# Mutations in a nanobody against a bacterial BFN domain-containing protein

Target, a bacterial BFN domain-containing protein: MIRSILFTLLLAGAGWSIALAEEASSKSSEPVKIADVKVRLSDHGPVVLLQAEGKAIPIFVDLTVALSIQGALNHEKLSRPLTHDLMHTILESYGGTVTQTIITLKDGTYYGALTVAVRGDTKVFDSRSSDSIALAIHFNAPIIVSRELLDSAGRTVEAPKREDL

Starting nanobody, numbered sequentially along the chain: EVQLLESGGGEVQPGGSLRLSCAASGFTFSDSDMSWYRQAPGKQREWVSTISFDGRTLYAESVKGRFTISRDNAKNTLYLQMSSLRAEDTAVYYCAKVKGLFGDSRRPQEFYWGQGTLVTVKP

Here is the predicted structure of the unmutated complex.
């Protein structure tokens, strides 16, 4: 008569734990669109900052690509095309567009999965994250990270303090 | 072997000028971006200026308009022309070159450094 009650309590506890784990896993894989891109010449070399949701992901890059990203952000028109300017022109001349880039981190290195569409044919190219960011800016395409990456690699962006100016 | 040798430091009055030089060897200078850094007593080393291999120049906000970076690829030499010097410019100035090629990294770049040259702006 009293032995049937113990089975019900144990099953109820397990159900709650499973539901919380599934929600957490689903949320960690959620795509997050980068809201802003900034370039800094920091004390540790050139840095691209991918900003979303009050966090910034720092990516240390070569100087030439950092300058290319900054030029694209400023809408600079140079007398001679740089590499990413030329790539933009080449893609457009064949009816191509960049539709997105997905930034990932593997073994301390950032990668870009660059999605290009040409006349309805879509392909994904492996690239340096910085090259794909530069091209995404030229095409006004979204730059995407997982929530897990934003949470693990992102640093909280604090409001400037008076003495931090 | 990469070698960077700074010269041209010294004492100067406020508002004065100095020209720093960095003799470079052991790498293809004309293909390399070059930088100046400085370290004031009791402070961390900070970036001052960078010149790309193709001559584009960048400056820290604190020195913009007062300092001019330049290069002479025929002489493998990097320069920093400093003018309107202030007491806060007192530091050891270092020539720097990026060490190796790093893909897009979560870790900061490493540099080859010179020994530095001392600049003292009298109070």
């Amino acid at each position: 008569m009293i032995r049937s009650i113990l089975f019900t309590l144990l099953l109820a506890g397990a159900g709650w734990s499973i539901a919380l784990a599934e929600e957490a896993s689903s949320k960690s894989s959620e795509p997050v669109k980068i809201a802003d891109v900034k370039v800094r010449l920091s004390d540790h070399g050139p840095v691209v900052l991918l900003q979303a949701e009050g966090k910034a992901i720092p990516i240390f890059v070569d100087l030439t690509v950092a300058l290319s990203i900054q030029g694209a952000l400023n809408h600079e028109k140079l007398s001679r095309p740089l590499t990413h300017d030329l790539m933009h022109t080449i893609l457009e001349s064949y009816g191509g567009t960049v539709t997105q880039t997905i930034i990932t981190l593997k073994d301390g290195t950032y990668y870009g999965a660059l999605t290009v569409a040409v006349r309805g044919d879509t392909k994904v190219f492996d690239s340096r994250s910085s090259d794909s960011i530069a091209l995404a800016i030229h095409f006004n395409a979204p730059i995407i990270v997982s929530r897990e990456l934003l949470d693990s690699a992102g640093r909280t962006v604090e409001a400037p303090k008076r003495e931090d100016l | 072997e990469v070698q960077l040798l700074e010269s041209g430091g010294g004492e100067v009055q406020p508002g004065g000028s100095l020209r720093l030089s960095c003799a470079a060897s052991g790498f293809t200078f004309s293909d390399s971006d070059m930088s100046w850094y400085r370290q004031a007593p009791g402070k961390q080393r900070e970036w001052v200026s960078t010149i790309s291999f193709d001559g584009r120049t960048l400056y820290a906000e604190s020195v913009k308009g007062r300092f001019t970076i330049s290069r002479d690829n025929a002489k493998n030499t990097l320069y920093l022309q400093m003018s309107s010097l202030r007491a806060e410019d007192t530091a050891v100035y270092y020539c720097a070159k990026v060490k190796g090629l790093f893909g897009d990294s979560r870790r900061p770049q490493e540099f080859y450094w010179g020994q530095g040259t001392l600049v003292t702006v009298k109070p």

All structures and effects on binding described here were computational predictions, not measurements.

Step 1. The nanobody's CDR1 received p.Asp33Tyr, and predicted binding was greatly reduced. In the starting design, which served as the baseline, Asp33 rested against target Leu63, a helix residue. The variant could not be placed reliably on the target, so its contacts were unknown. Although tyrosine can pair well with leucine, its ring may have been too large for this space. The mutation was dropped.

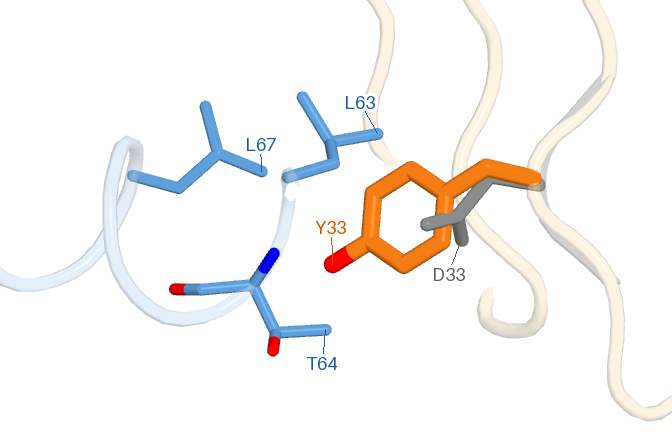
The p.Asp33Tyr variant overlaid on the baseline pose, with the old side chain in gray, the new one in orange and target Leu63, Thr64 and Leu67 in blue. In every panel, a dashed line is a polar contact in that particular model; the description keeps to bonds found in a majority of the models.

Step 2. Combining p.Arg56Lys in CDR2 with p.Arg106Tyr and p.Pro108Tyr in CDR3 gave a much poorer predicted binder. Arg56 had contacted target Leu67, Arg106 had lain against target Leu105, Gly108 and Tyr110, and Pro108 had met target His44 and Phe60. No dependable binding mode remained. The new aromatic rings may have crowded or reshaped CDR3, but no single mutation could be blamed, and none was kept.

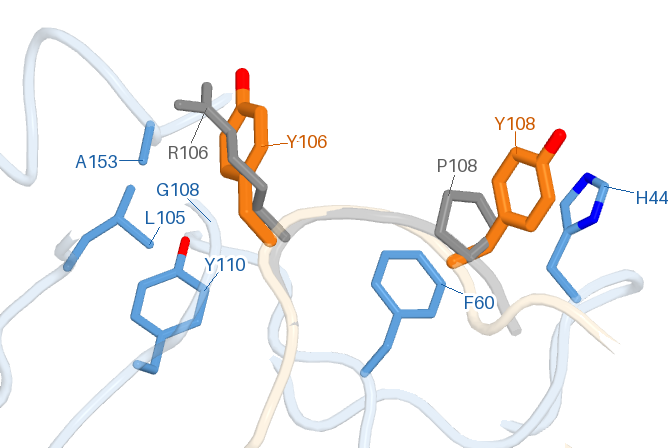
Mutations p.Arg106Tyr and p.Pro108Tyr with target His44, Phe60, Leu105, Gly108 and Tyr110.

Step 3. With p.Asp104Ser alone, the nanobody was predicted to bind far worse. Asp104 in CDR3 had nestled among target Ile59, Val61, Tyr110 and Ser130, hydrogen bonding to both the backbone and the side chains of target Ser129 and Ser130. The variant's position on the target was uncertain. A short, neutral serine probably could not replace a carboxylate as the acceptor in that network, and aspartate stayed.

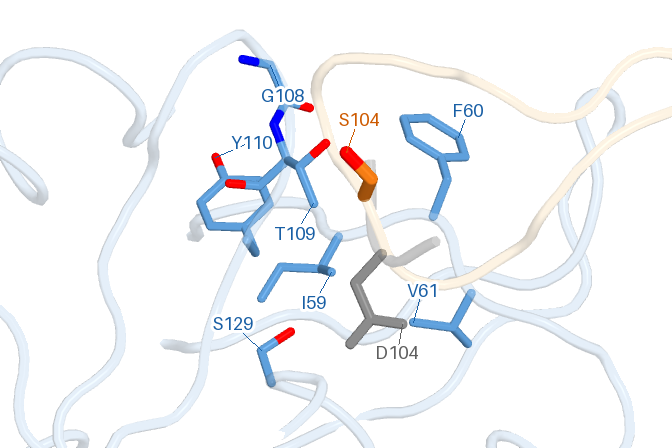
The p.Asp104Ser variant overlaid on the baseline pose, near target Ile59, Val61, Tyr110 and Ser129.

Step 4. The mutation p.Arg106Pro reduced predicted binding. The main chain of nanobody Arg106 had formed a hydrogen bond with that of target Gly108, in a loop, whereas the variant yielded no trustworthy complex. Proline lacks an amide hydrogen and restricts backbone angles, either of which could have disturbed this pairing. The baseline stood.

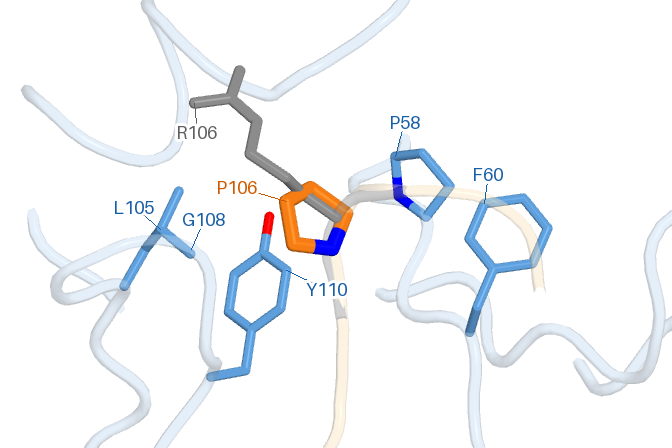
Mutation p.Arg106Pro beside target Pro58, Phe60, Leu105, Gly108 and Tyr110.

Step 5. Introducing p.Phe102Thr into CDR3 improved predicted binding. Phe102 had only grazed target Asp62, and the threonine made no consistent contact in this variant, so the contacts did not explain the gain. One possibility was that a small polar residue suited this part of the loop better than a large hydrophobic ring with little target surface to cover. Thr102 entered the baseline.

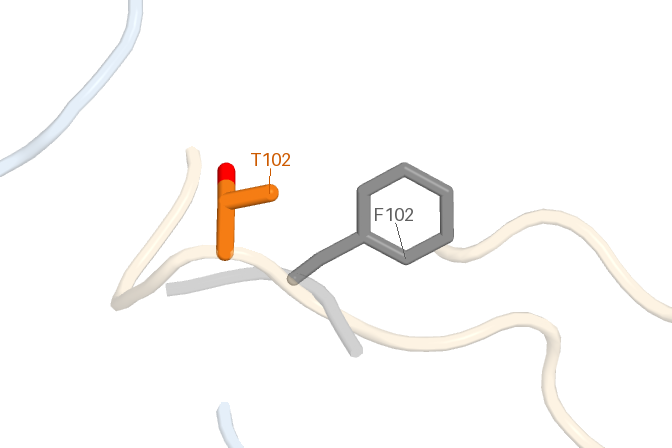
Mutation p.Phe102Thr, with no target residue near enough to be drawn.

Step 6. Together, p.Arg56Ser, p.Asp104Glu and p.Phe111Arg were predicted to diminish binding sharply. In the baseline, Arg56 brushed target Leu67 and Leu82, Asp104 held target Ser129 and Ser130, and Phe111 in CDR3 covered target His44 and Gly45. The variant had no convincing placement and was set aside. Glutamate preserved the charge but may have overreached the serine site, although the other mutations could also have caused the loss.

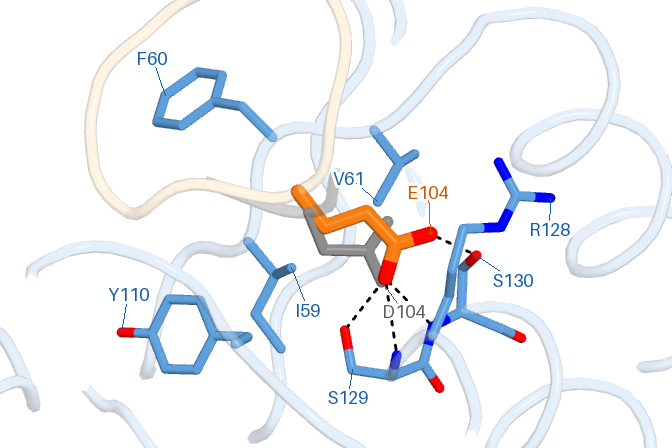
Mutation p.Asp104Glu among target Ile59, Val61, Tyr110, Ser129 and Ser130.

Step 7. A variant carrying p.Asp33Trp, p.Phe53Leu and p.Asp104Tyr was a far poorer predicted binder. Asp33 had sat against target Leu63, and Phe53 in CDR2 had lightly touched target Thr64. No reliable complex emerged to show new contacts. Positions 33 and 104 had each been sensitive to a single mutation, so bulky rings at both were plausible causes. The baseline was retained.

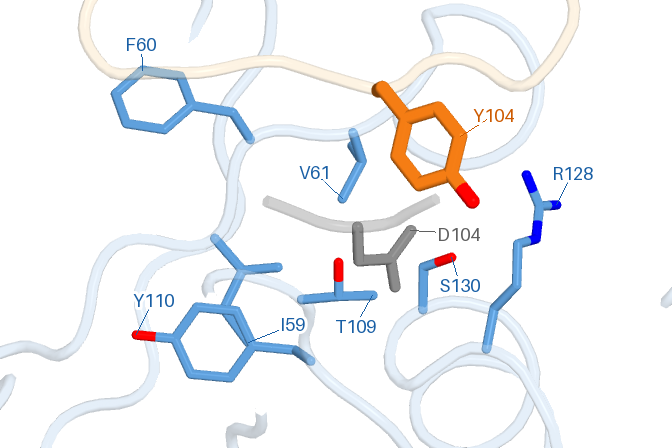
The p.Asp104Tyr mutation superimposed on the baseline pose, with target Ile59, Val61, Tyr110 and Ser130.

Step 8. After p.Leu58Tyr, p.Asp104Gly and p.Gln109Ile, predicted binding was strongly reduced. Leu58 in CDR2 had made hydrophobic contact with target Leu41, Leu67 and Leu165, while Gln109 in CDR3 had shared a main-chain hydrogen bond with target His44. The variant lacked a well-defined pose and was discarded. Given step 3, removing the Asp104 carboxylate may have been enough, leaving the effects of the other mutations unresolved.

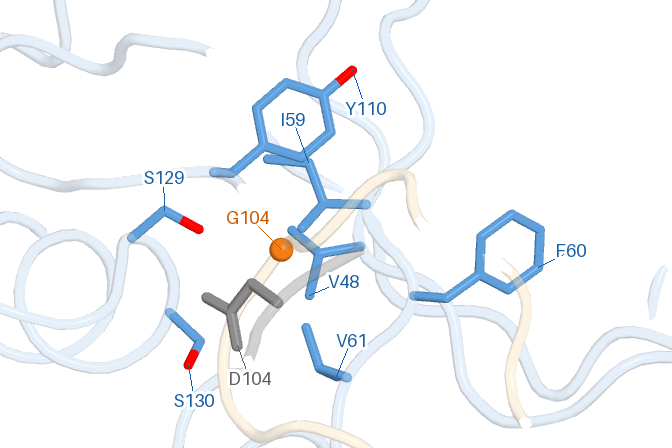
The p.Asp104Gly mutation laid over the baseline pose, near target Val48, Ile59, Tyr110, Ser129 and Ser130.

Step 9. With p.Thr50Gln and p.Tyr59Arg in CDR2 and p.Ser105Arg in CDR3, the nanobody was predicted to bind much worse. Thr50 had skimmed target Leu63, Tyr59 had no persistent partner, and Ser105 had paired its backbone with that of target Phe60, on a strand. Where the variant would sit was unclear. A long arginine may have been hard to accommodate at that close pairing, but it was not tested alone. None of the mutations was carried forward.

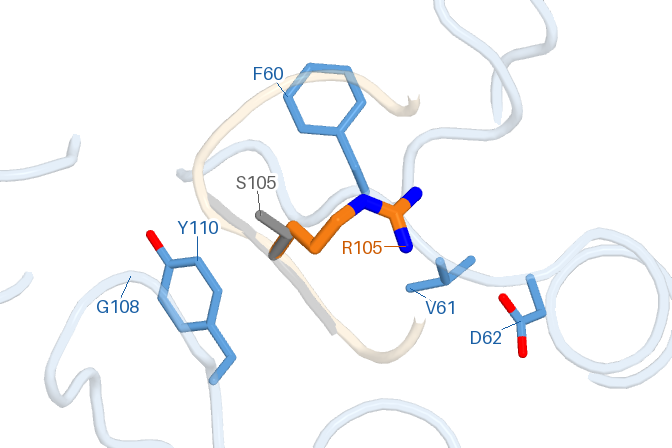
Mutation p.Ser105Arg with target Phe60, Val61, Asp62, Gly108 and Tyr110.

Step 10. The CDR3 mutations p.Leu101Gly, p.Arg106Asp and p.Gln109Pro were together predicted to boost binding. Leu101 had leaned on target Val61 and Asp62, whereas glycine only just reached Asp62. Asp106 preserved the arginine's packing and backbone hydrogen bond while removing a positive charge near target Arg155. Pro109 gave up the backbone bond to target His44 and settled against target Phe60. Less repulsion or a stiffer loop could have helped, though this step could not separate them. All three mutations joined the baseline.

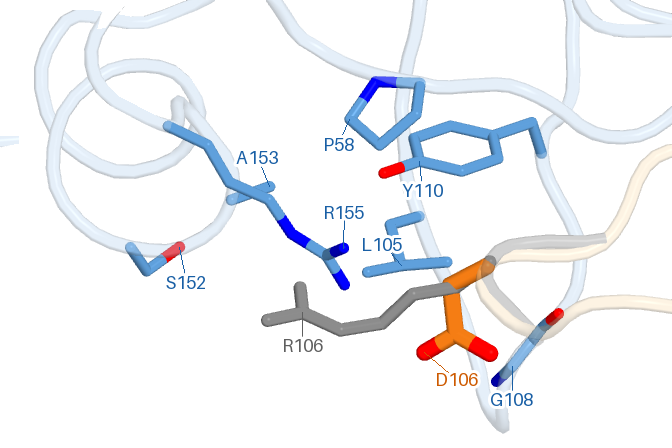
Mutation p.Arg106Asp near target Leu105, Gly108, Tyr110 and Arg155.

Step 11. The reversal p.Asp106Arg left predicted binding essentially unchanged. Both residues lay against target Leu105, Gly108 and Tyr110 and made the same main-chain bond to target Gly108. Tolerance of opposite charges, alongside the loss with proline, suggested that backbone geometry mattered more than charge here. Charge relief thus became a less likely explanation for step 10. The baseline kept Asp106.

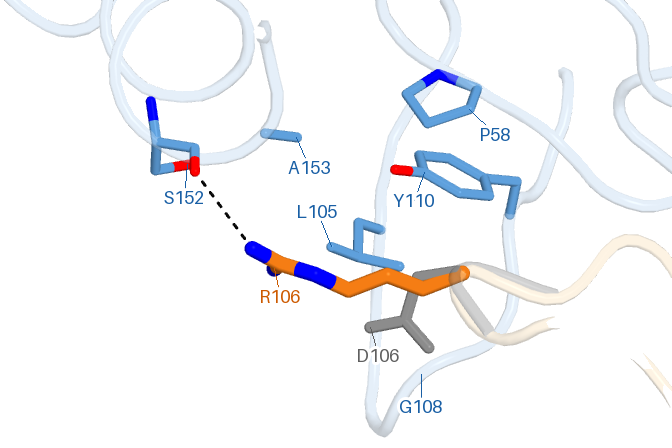
Mutation p.Asp106Arg beside target Pro58, Leu105, Gly108 and Tyr110.

Step 12. Applying p.Ser52Lys and p.Phe53Arg in CDR2 with p.Arg107Gly in CDR3 produced a much poorer predicted binder. The original residues had made only glancing contact with target Leu63, Thr64 and Phe60, respectively, and the variant could not be positioned with confidence. Such light contacts did not account for the loss. Long cationic side chains near the target helix, or a looser CDR3, might have contributed. The variant was dropped.

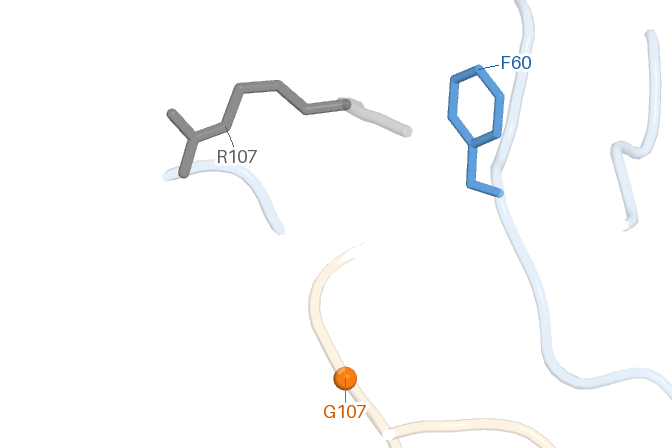
The p.Arg107Gly mutation overlaid on the baseline pose, next to target Phe60.

Step 13. The reversal p.Gly101Leu gave a better predicted binder. Where glycine had scarcely met target Asp62, leucine packed against it, probably adding contact surface and limiting loop motion. Leu101 was carried forward. With the change at 106 apparently neutral and glycine at 101 unfavorable, Pro109 became the likeliest source of the gain in step 10.

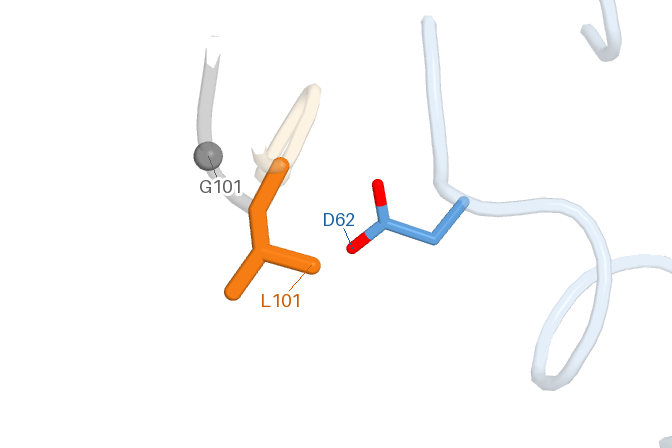
Mutation p.Gly101Leu next to target Asp62.

Step 14. The set p.Leu58Tyr, p.Val98Glu and p.Asp104Gly greatly reduced predicted binding. Leu58 had bridged target Leu41 and Leu67, Val98 in CDR3 had no lasting target contact, and Asp104 had still engaged target Ser129 and Ser130. No credible pose was obtained, and the baseline held. As in step 8, the missing carboxylate at 104 was a likely cause, so tyrosine at 58 again could not be judged separately.

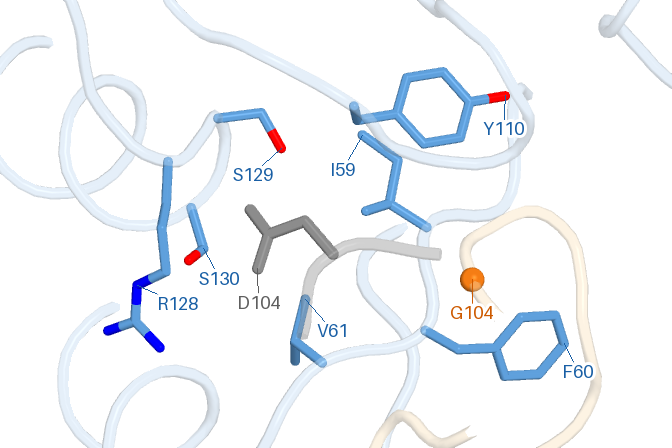
The p.Asp104Gly mutation superimposed on the baseline pose, with target Ile59, Tyr110, Arg128, Ser129 and Ser130.

Step 15. With p.Pro108Asn, the nanobody was predicted to bind worse. Asparagine contacted target His44 and Phe60 just as proline had, and packing was even gained between nanobody Leu101 and target Val61, and between nanobody Pro109 and target His44. The contacts alone therefore left the result unexplained. Proline's rigid, nonpolar ring may have suited these aromatic neighbors better than a polar amide, and it was retained.

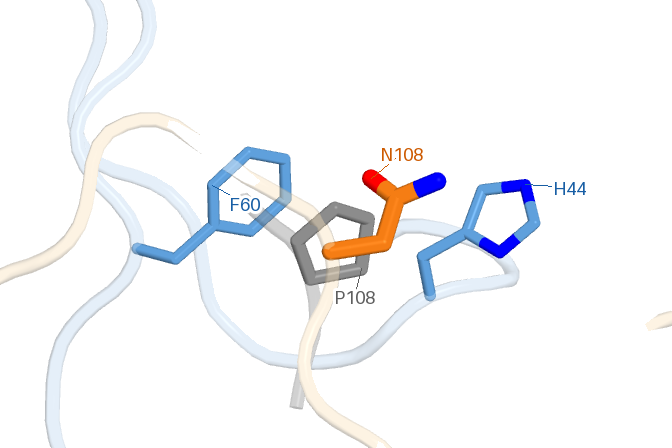
Mutation p.Pro108Asn with target His44 and Phe60.

Step 16. At the adjacent position, p.Pro109Gly was predicted to diminish binding severely. Pro109 touched target His44 and Phe60 only lightly in this baseline, and glycine kept just the faint contact with His44. So large an effect from so little lost contact suggested that proline mainly held CDR3 in shape, which flexible glycine would do poorly. Pro109 stayed.

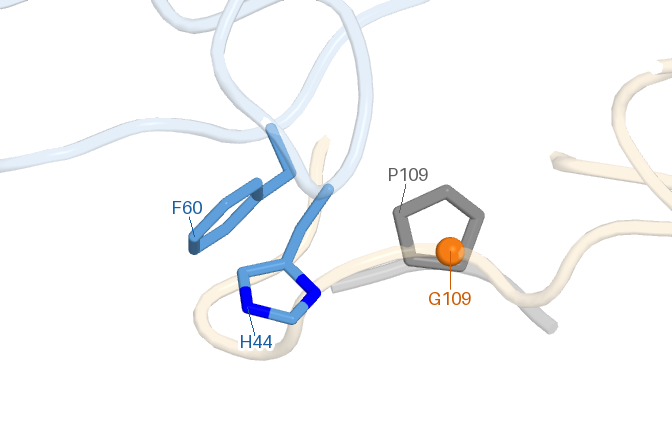
Mutation p.Pro109Gly with target His44 and Phe60.

Step 17. Combining p.Arg56Asp, p.Leu58Gln and p.Phe111Ser made a far poorer predicted binder. Arg56 and Leu58 had both rested on target Leu67, Leu58 also on target Leu41, and Phe111 on target His44. The variant had no dependable placement and was not kept. Each replacement offered less nonpolar surface, which probably weakened these patches, although the individual effects were unknown.

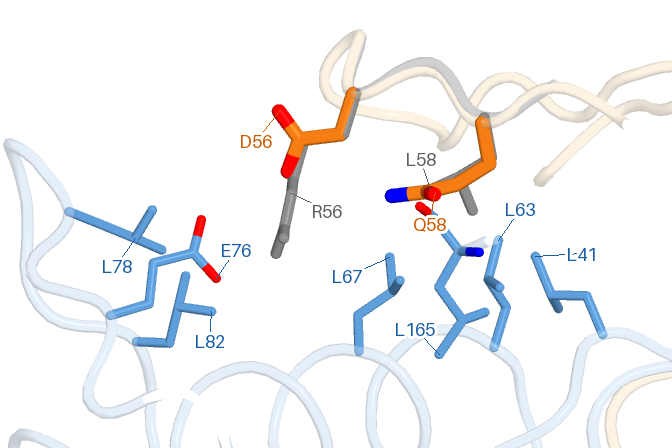
Mutations p.Leu58Gln and p.Arg56Asp overlaid on the baseline pose, near target Leu41, Leu63, Leu67, Glu76 and Leu82.

The best design was the baseline established in step 13. It differed from the start by p.Phe102Thr, p.Arg106Asp and p.Gln109Pro, had a confidently modelled interface, and was predicted to bind far better than the starting nanobody.

Final sequence: EVQLLESGGGEVQPGGSLRLSCAASGFTFSDSDMSWYRQAPGKQREWVSTISFDGRTLYAESVKGRFTISRDNAKNTLYLQMSSLRAEDTAVYYCAKVKGLTGDSDRPPEFYWGQGTLVTVKP

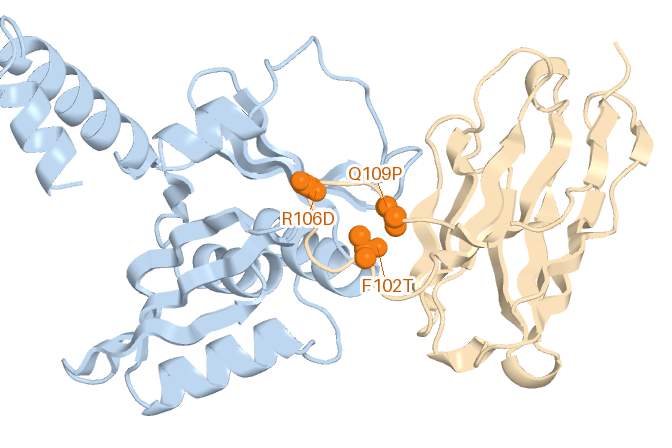
The whole final complex, with the target in pale blue, the nanobody in pale orange and the side chains that differ from the start as orange spheres.

For this target, the predictions favored an interface centered on CDR3, with aspartate at nanobody position 104 hydrogen bonding to target Ser129 and Ser130. Every variant that replaced it fared far worse, although only serine was tested alone. The backbones of nanobody residues 104, 105 and 106 paired with target Tyr110, Phe60 and Gly108, respectively, and position 106 accepted either aspartate or arginine. Prolines were preferred at nanobody positions 108 and 109, beside target His44 and Phe60. Leucine was favored over glycine at 101, and threonine over phenylalanine at 102. In the final model, that threonine lay against target Phe60 and Val61 and hydrogen bonded to target Asp62.

Around this core, the favored design kept Leu58 and the long Arg56 side chain on the target's leucine patch, compact Asp33 by target Leu63, and aromatic Phe111 on target His44. Support for positions 56, 58 and 111 came only from contacts and combined mutations. The framework aromatics were never varied: Tyr37 met target Asp43, while Trp47 contacted target Leu41 and bonded to target Asp43 through its backbone. The predictions argued most directly against replacing Asp104, placing a bulky ring at 33, putting proline at 106, or exchanging the prolines at 108 and 109 for more flexible residues.